# Nanobody substitutions against a putative quinol monooxygenase

The target is a putative quinol monooxygenase from Pseudomonas.

Target sequence: MNSTHLTVIRAQSDCAERLGVRLHDLLAPARAQAGCLGFEIRQAADDPMAWWLSGTWGSPGAMQQYFAAPWLQRVLDQALAEGLIGSLACPEQAA

Starting nanobody, numbered sequentially along the chain: QVQLVESGGGLVQPGRSLRLSCAASGYTGGFFWMAWYRQAPGKQRELVASIILHRFTDYADSVKGRFTISRDNGKNTVYLQMNSLKPEDTAVYYCNVGFSNYWGQGTQVTVSS

Folding the sequences together gives this model.
Amino acid sequence: MNSTHLTVIRAQSDCAERLGVRLHDLLAPARAQAGCLGFEIRQAADDPMAWWLSGTWGSPGAMQQYFAAPWLQRVLDQALAEGLIGSLACPEQAA
Amino acid sequence: QVQLVESGGGLVQPGRSLRLSCAASGYTGGFFWMAWYRQAPGKQRELVASIILHRFTDYADSVKGRFTISRDNGKNTVYLQMNSLKPEDTAVYYCNVGFSNYWGQGTQVTVSS
Repeated sequence: MNSTHLTVIRAQSDCAERLGVRLHDLLAPARAQAGCLGFEIRQAADDPMAWWLSGTWGSPGAMQQYFAAPWLQRVLDQALAEGLIGSLACPEQAA
Repeated sequence: QVQLVESGGGLVQPGRSLRLSCAASGYTGGFFWMAWYRQAPGKQRELVASIILHRFTDYADSVKGRFTISRDNGKNTVYLQMNSLKPEDTAVYYCNVGFSNYWGQGTQVTVSS
């Protein structure tokens, strides 16, 4: 059973492009991780400050391992430390 | 596999406070997303509060201004401070981490006079 997620990360003022560069560091490790069926990063068409991260995983366990990955936390912590992130939300999916 | 242990529930009068704790353990080094859910008898489990990267919080409308989610830096422990408790808050409270399908036993909160 595939598991999907969406993370919406909105940049701080004037940081959309730099945030995009940092977020793209996630592509290779995410796509290489066991159980990844797809991983995409898109800038919202109607809100250039917003970046959408979406992933499809072969199991809930694979998705959980992605959310717990040290490299994910390091990239996002670095973006926070650089002042690039204004808001971050992960819409909840009912089990 | 992730293990979750909730604690801090109890029977309290309306208007009182409780603080819930959840210890999460497993093979991961940390959790990007941590949350509290609750399930009252006869109802679906609902999201109460969430916290991302120890900073970005969100709350169900029914608890905004009364409940506060937090976590320890460097530990896989999440807290829910529940103030101004109402009978409607009566439920079993569960924590969840990393959008997992693993659930603990939960901790019962009962608010009644």

All structures and binding outcomes here are computer predictions, not measurements.

## F99M

Q: Should I expect F99M to change binding relative to the parent, the best design so far?

A: Yes, it is predicted to weaken binding. The binder's F99, in CDR3, packs against target F67 and C90. With methionine, the complex cannot be modelled reliably, suggesting that a flexible chain replaces the flat ring poorly.

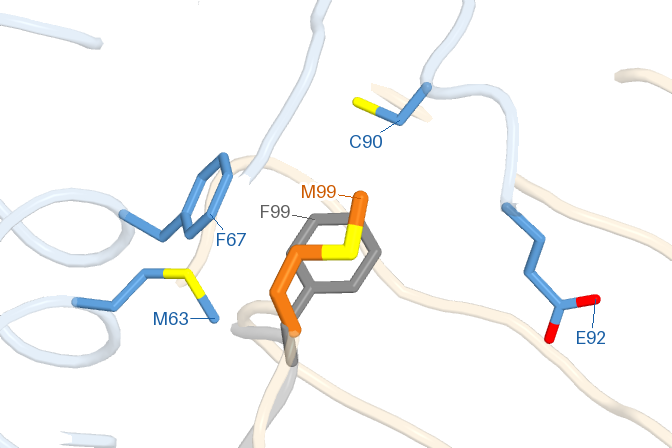
F99M near target F67 and C90, with the old side chain gray, the new one orange and target residues blue. Only one of the repeated predictions is pictured each time, with dashes for its possible hydrogen bonds; the discussion ignores those that don't recur across predictions.

## T28N/F56L

Q: Would T28N/F56L raise or lower binding?

A: Lower it, the prediction says. In the binder, CDR1's T28 only grazes target Q65, while CDR2's F56 rests on target L80, I85, S87 and L88. The variant has no dependable placement. Losing the ring is the likelier cause, but this pair cannot establish that.

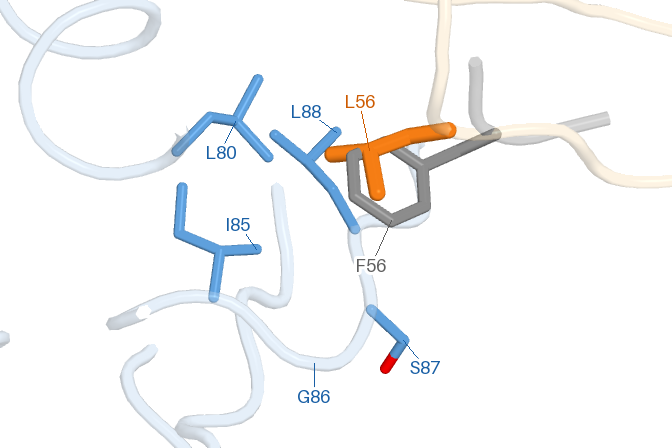
F56L beside target L80, I85, S87 and L88.

## G29S

Q: What does G29S do to affinity?

A: Predicted affinity stays about the same. In CDR1, glycine brushes target A68, and serine hydrogen-bonds to that residue's backbone. Meanwhile binder I52 loses contact with target C90, perhaps offsetting the gain.

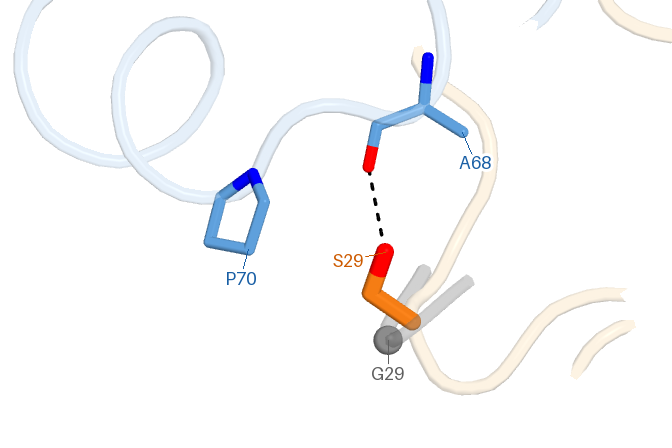
G29S near target A68 and P70.

## L53F

Q: Is L53F an upgrade or a downgrade?

A: Neither; it is modelled as a sideways move. This CDR2 leucine lies against L76 and L80 on a target helix. Phenylalanine keeps both and adds target Q73 and D77, polar neighbours that may offer a hydrophobic ring little.

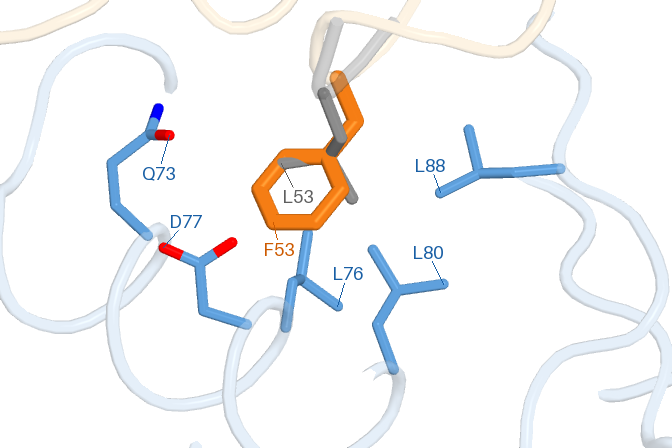
L53F among target Q73, L76, D77, L80 and L88.

## F56L

Q: Does F56L alone improve binding?

A: No, it is a large predicted regression. Without the ring against target L80, I85, S87 and L88, no convincing binding arrangement emerges. Leucine is also hydrophobic, so size or shape probably matters here.

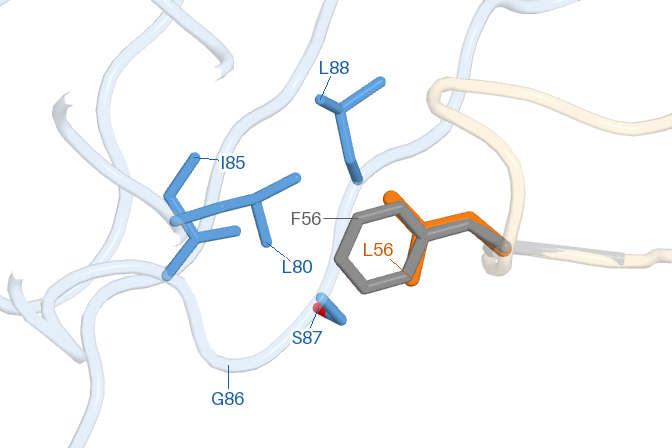
F56L laid onto the parent's pose, near target L80, I85, S87 and L88.

## F32P/S100K

Q: Should I expect F32P/S100K to leave binding intact?

A: No, expect weaker binding. CDR1's F32 sits against target F67, L76, L88 and C90, and CDR3's S100 meets target Q64. The variant's position is uncertain. Proline removes a ring and constrains the backbone, while lysine adds bulk and charge; either could be responsible.

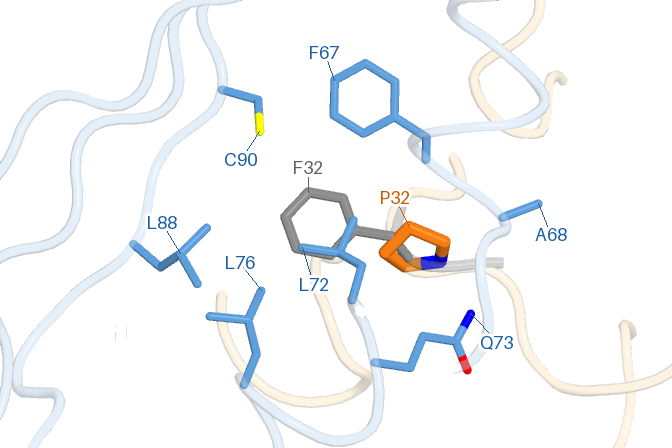
F32P laid onto the parent's pose, near target F67, L76, L88 and C90.

## F31V

Q: Relative to the parent, would F31V raise or lower binding?

A: Neither, by prediction. This CDR1 phenylalanine only skims target Q64 and Q73, and valine still skims Q73. A ring so lightly engaged seems dispensable.

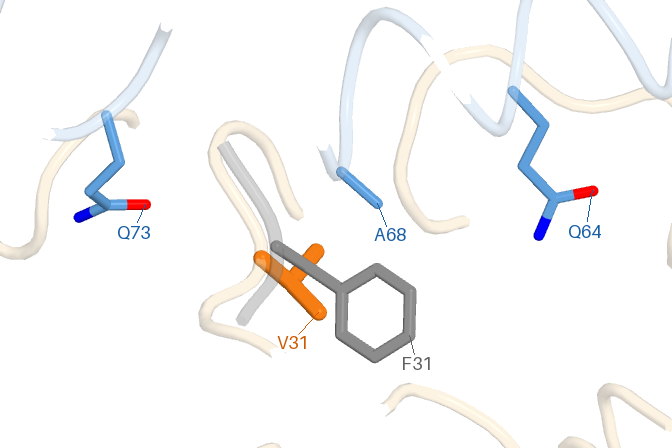
F31V near target Q64, A68 and Q73.

## F56V

Q: What does F56V do to affinity?

A: It sharply lowers predicted affinity, leaving no reliable docking arrangement. Short, branched valine probably cannot span the surface from target L80 to L88 that phenylalanine covers.

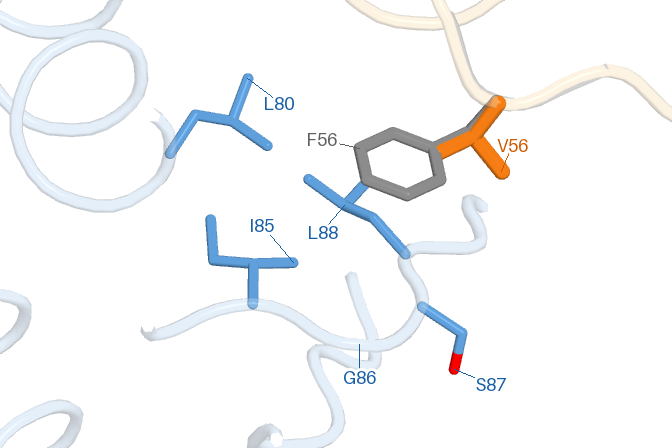
F56V laid onto the parent's pose, beside target L80, I85, S87 and L88.

## F56Y/Y102L

Q: Is F56Y/Y102L an upgrade or a downgrade?

A: A predicted downgrade. Tyrosine adds a hydroxyl to the ring facing target L80, I85, S87 and L88, while leucine replaces a CDR3 ring lying against target Q64. The hydroxyl may suit that mostly hydrophobic patch poorly, but the new contacts are unresolved and neither substitution is isolated.

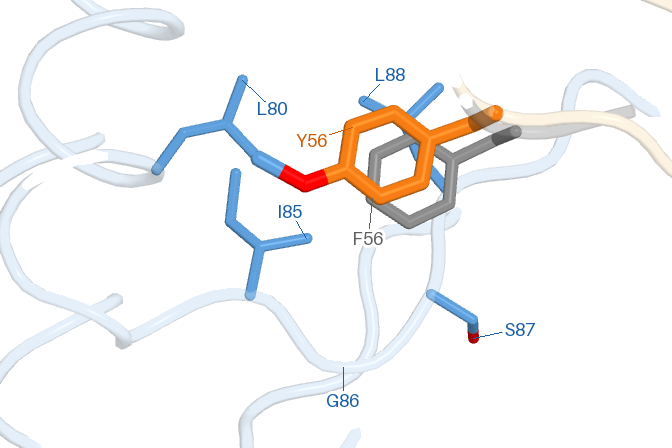
F56Y near target L80, I85, S87 and L88.

## Y102Q

Q: Does Y102Q improve binding?

A: No, computed binding is about level. Tyrosine's contact with target Q64 disappears, and glutamine finds no lasting partner. That contact apparently contributes little, which points suspicion toward F56Y in the previous candidate.

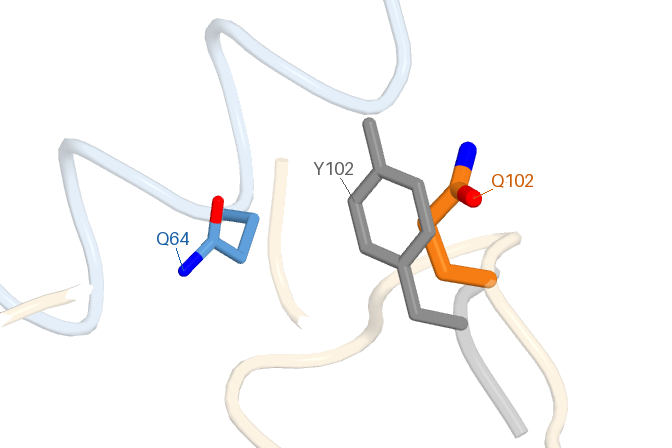
Y102Q near target Q64.

## S100N

Q: Should I expect S100N to change binding?

A: No, expect it to stay much the same. The binder's serine touches target Q64, whereas asparagine hydrogen-bonds to the backbone of target Q93. Exchanging one modest polar interaction for another may bring no net gain.

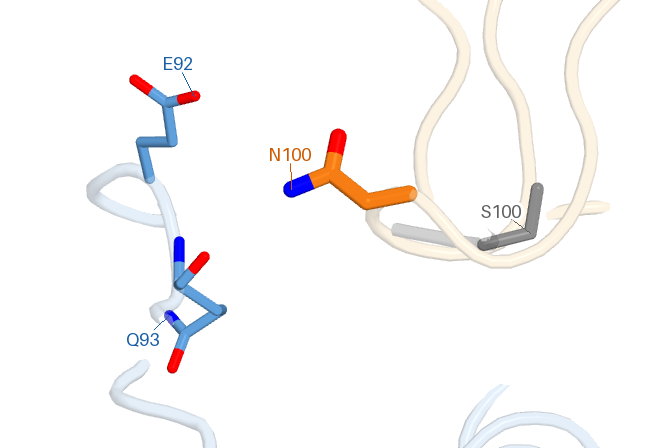
S100N near target E92 and Q93, with the parent laid onto the new pose.

## L53N/F56W

Q: Would L53N/F56W raise or lower binding?

A: Lower it greatly, in the model. Both CDR2 residues normally touch target L80, with L53 also reaching target L76. The variant cannot be placed with confidence. It makes one hydrophobic contact residue polar and enlarges the other, and both changes could hurt.

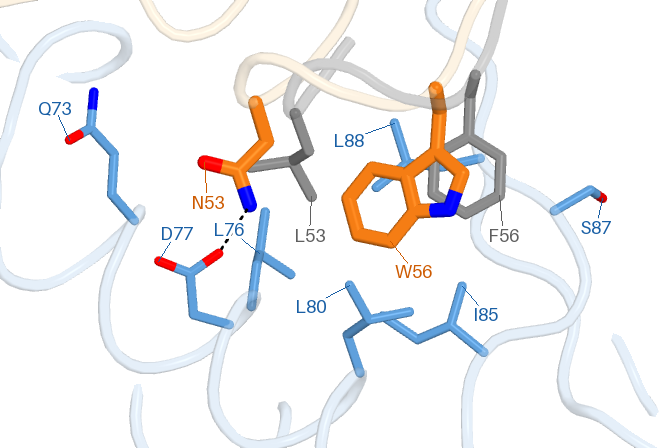
L53N/F56W near target L76, L80, I85 and L88.

## T28I/F31L

Q: What does T28I/F31L do to affinity?

A: It leaves predicted affinity roughly unchanged. Binder position 28 shifts its faint contact from target Q65 to A68, and position 31 from target Q64 and Q73 to F67 and Q73. Both CDR1 side chains remain marginal, which may explain the tolerance.

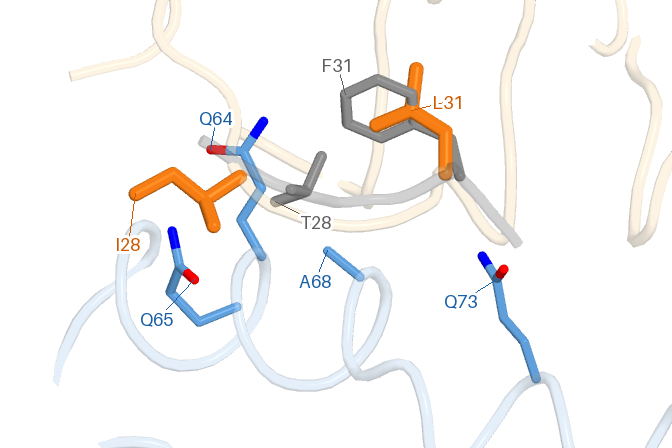
T28I/F31L near target Q64, Q65, A68 and Q73.

## F56W

Q: Is F56W alone an upgrade or a downgrade?

A: A modelled downgrade, with no trustworthy placement. Tryptophan is aromatic but bulkier than phenylalanine. Since smaller residues also fare poorly, the patch around target L80, I85 and L88 seems to need a close match in shape.

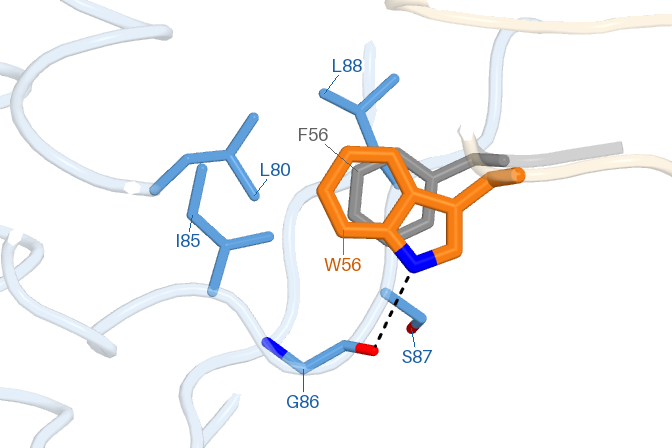
F56W beside target L80, I85, S87 and L88.

## I52L/G98N

Q: Does I52L/G98N improve binding?

A: Yes, it is a large predicted improvement and becomes the parent. In CDR2, leucine keeps isoleucine's contacts with target L88, A89 and C90. In CDR3, glycine only grazes target Q64 and F67, whereas asparagine packs against F67. Binder G30 also gains a backbone-to-backbone hydrogen bond with target A68. A snugger fit is plausible, but neither substitution can be credited alone.

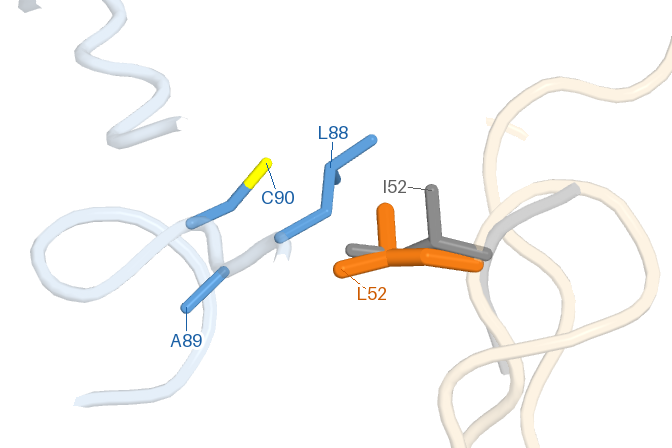
I52L against target L88, A89 and C90.

## F56Y/N98D

Q: Should I expect F56Y/N98D to leave the new parent's binding intact?

A: No, expect a steep decline. The variant has no well-defined position on the target. It brings a hydroxyl to the patch around target L80 and L88, and a negative charge where binder N98 meets target F67. Both could be costly to bury, and their effects are not separated.

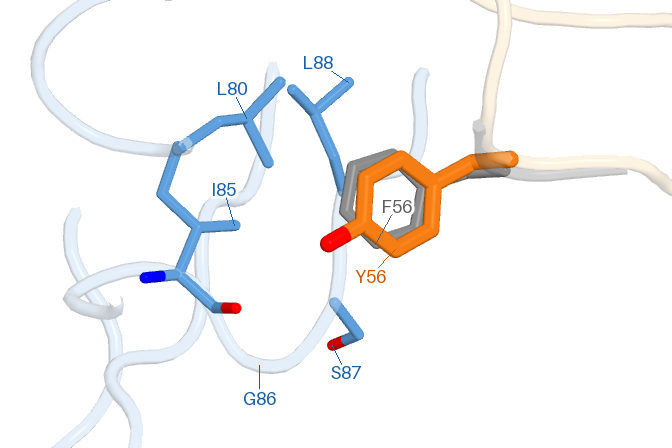
F56Y laid onto the parent's pose, near target L80, I85, S87 and L88.

## W33Q

Q: Relative to the parent, would W33Q raise or lower binding?

A: Raise it, according to the prediction, so it is carried forward. Neither tryptophan nor glutamine at this CDR1 position touches the target consistently, so the contacts do not explain the gain. An indirect effect on neighbouring binder F32 is possible.

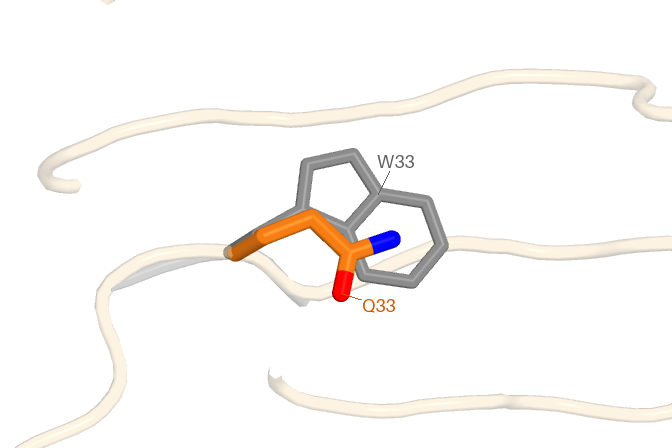
W33Q, with no target residue close enough to draw.

## The final design

Q: Which design comes out best?

A: The one carrying W33Q/I52L/G98N. It is predicted to bind far better than the starting nanobody, with moderate confidence in the modelled interface.

Final sequence: QVQLVESGGGLVQPGRSLRLSCAASGYTGGFFQMAWYRQAPGKQRELVASILLHRFTDYADSVKGRFTISRDNGKNTVYLQMNSLKPEDTAVYYCNVNFSNYWGQGTQVTVSS

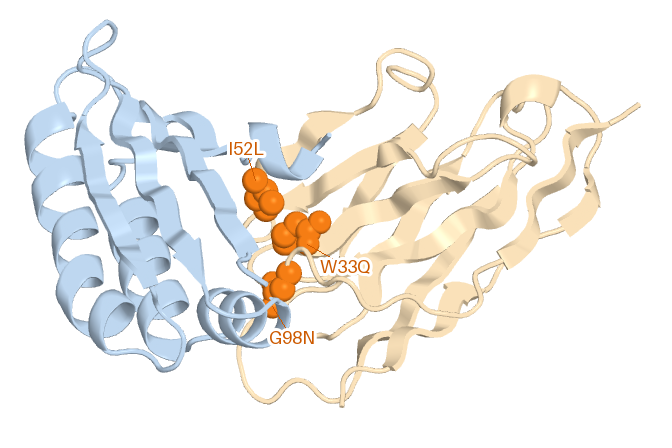
The final complex, with the target pale blue, the binder pale orange and side chains that differ from the start as orange spheres.

## What the target wants

Q: What do the predictions favor in a binder?

A: They favor hydrophobic coverage of the target's helical F67, L76 and L80 and its stretch from I85 to C90. The clearest preference is phenylalanine at binder position 56, against target L80, I85, S87 and L88. Binder F99 and F32 both meet target F67 and C90 and are worth keeping, though F32 is only tested in a pair.

Around these rings, the predictions favor binder L52 together with N98, against target L88 and A89 and target F67 respectively. Binder position 53 takes leucine or phenylalanine, and position 33 does better with glutamine than tryptophan. Binder positions 28, 29, 31, 100 and 102 tolerate some changes, but new hydrogen bonds there bring no predicted gain.

Avoid shrinking or enlarging binder F56, or replacing F99 with methionine. Tyrosine at 56, proline at 32, asparagine at 53, aspartate at 98 and lysine at 100 also warrant caution, though each appears only in paired substitutions with weaker predicted binding.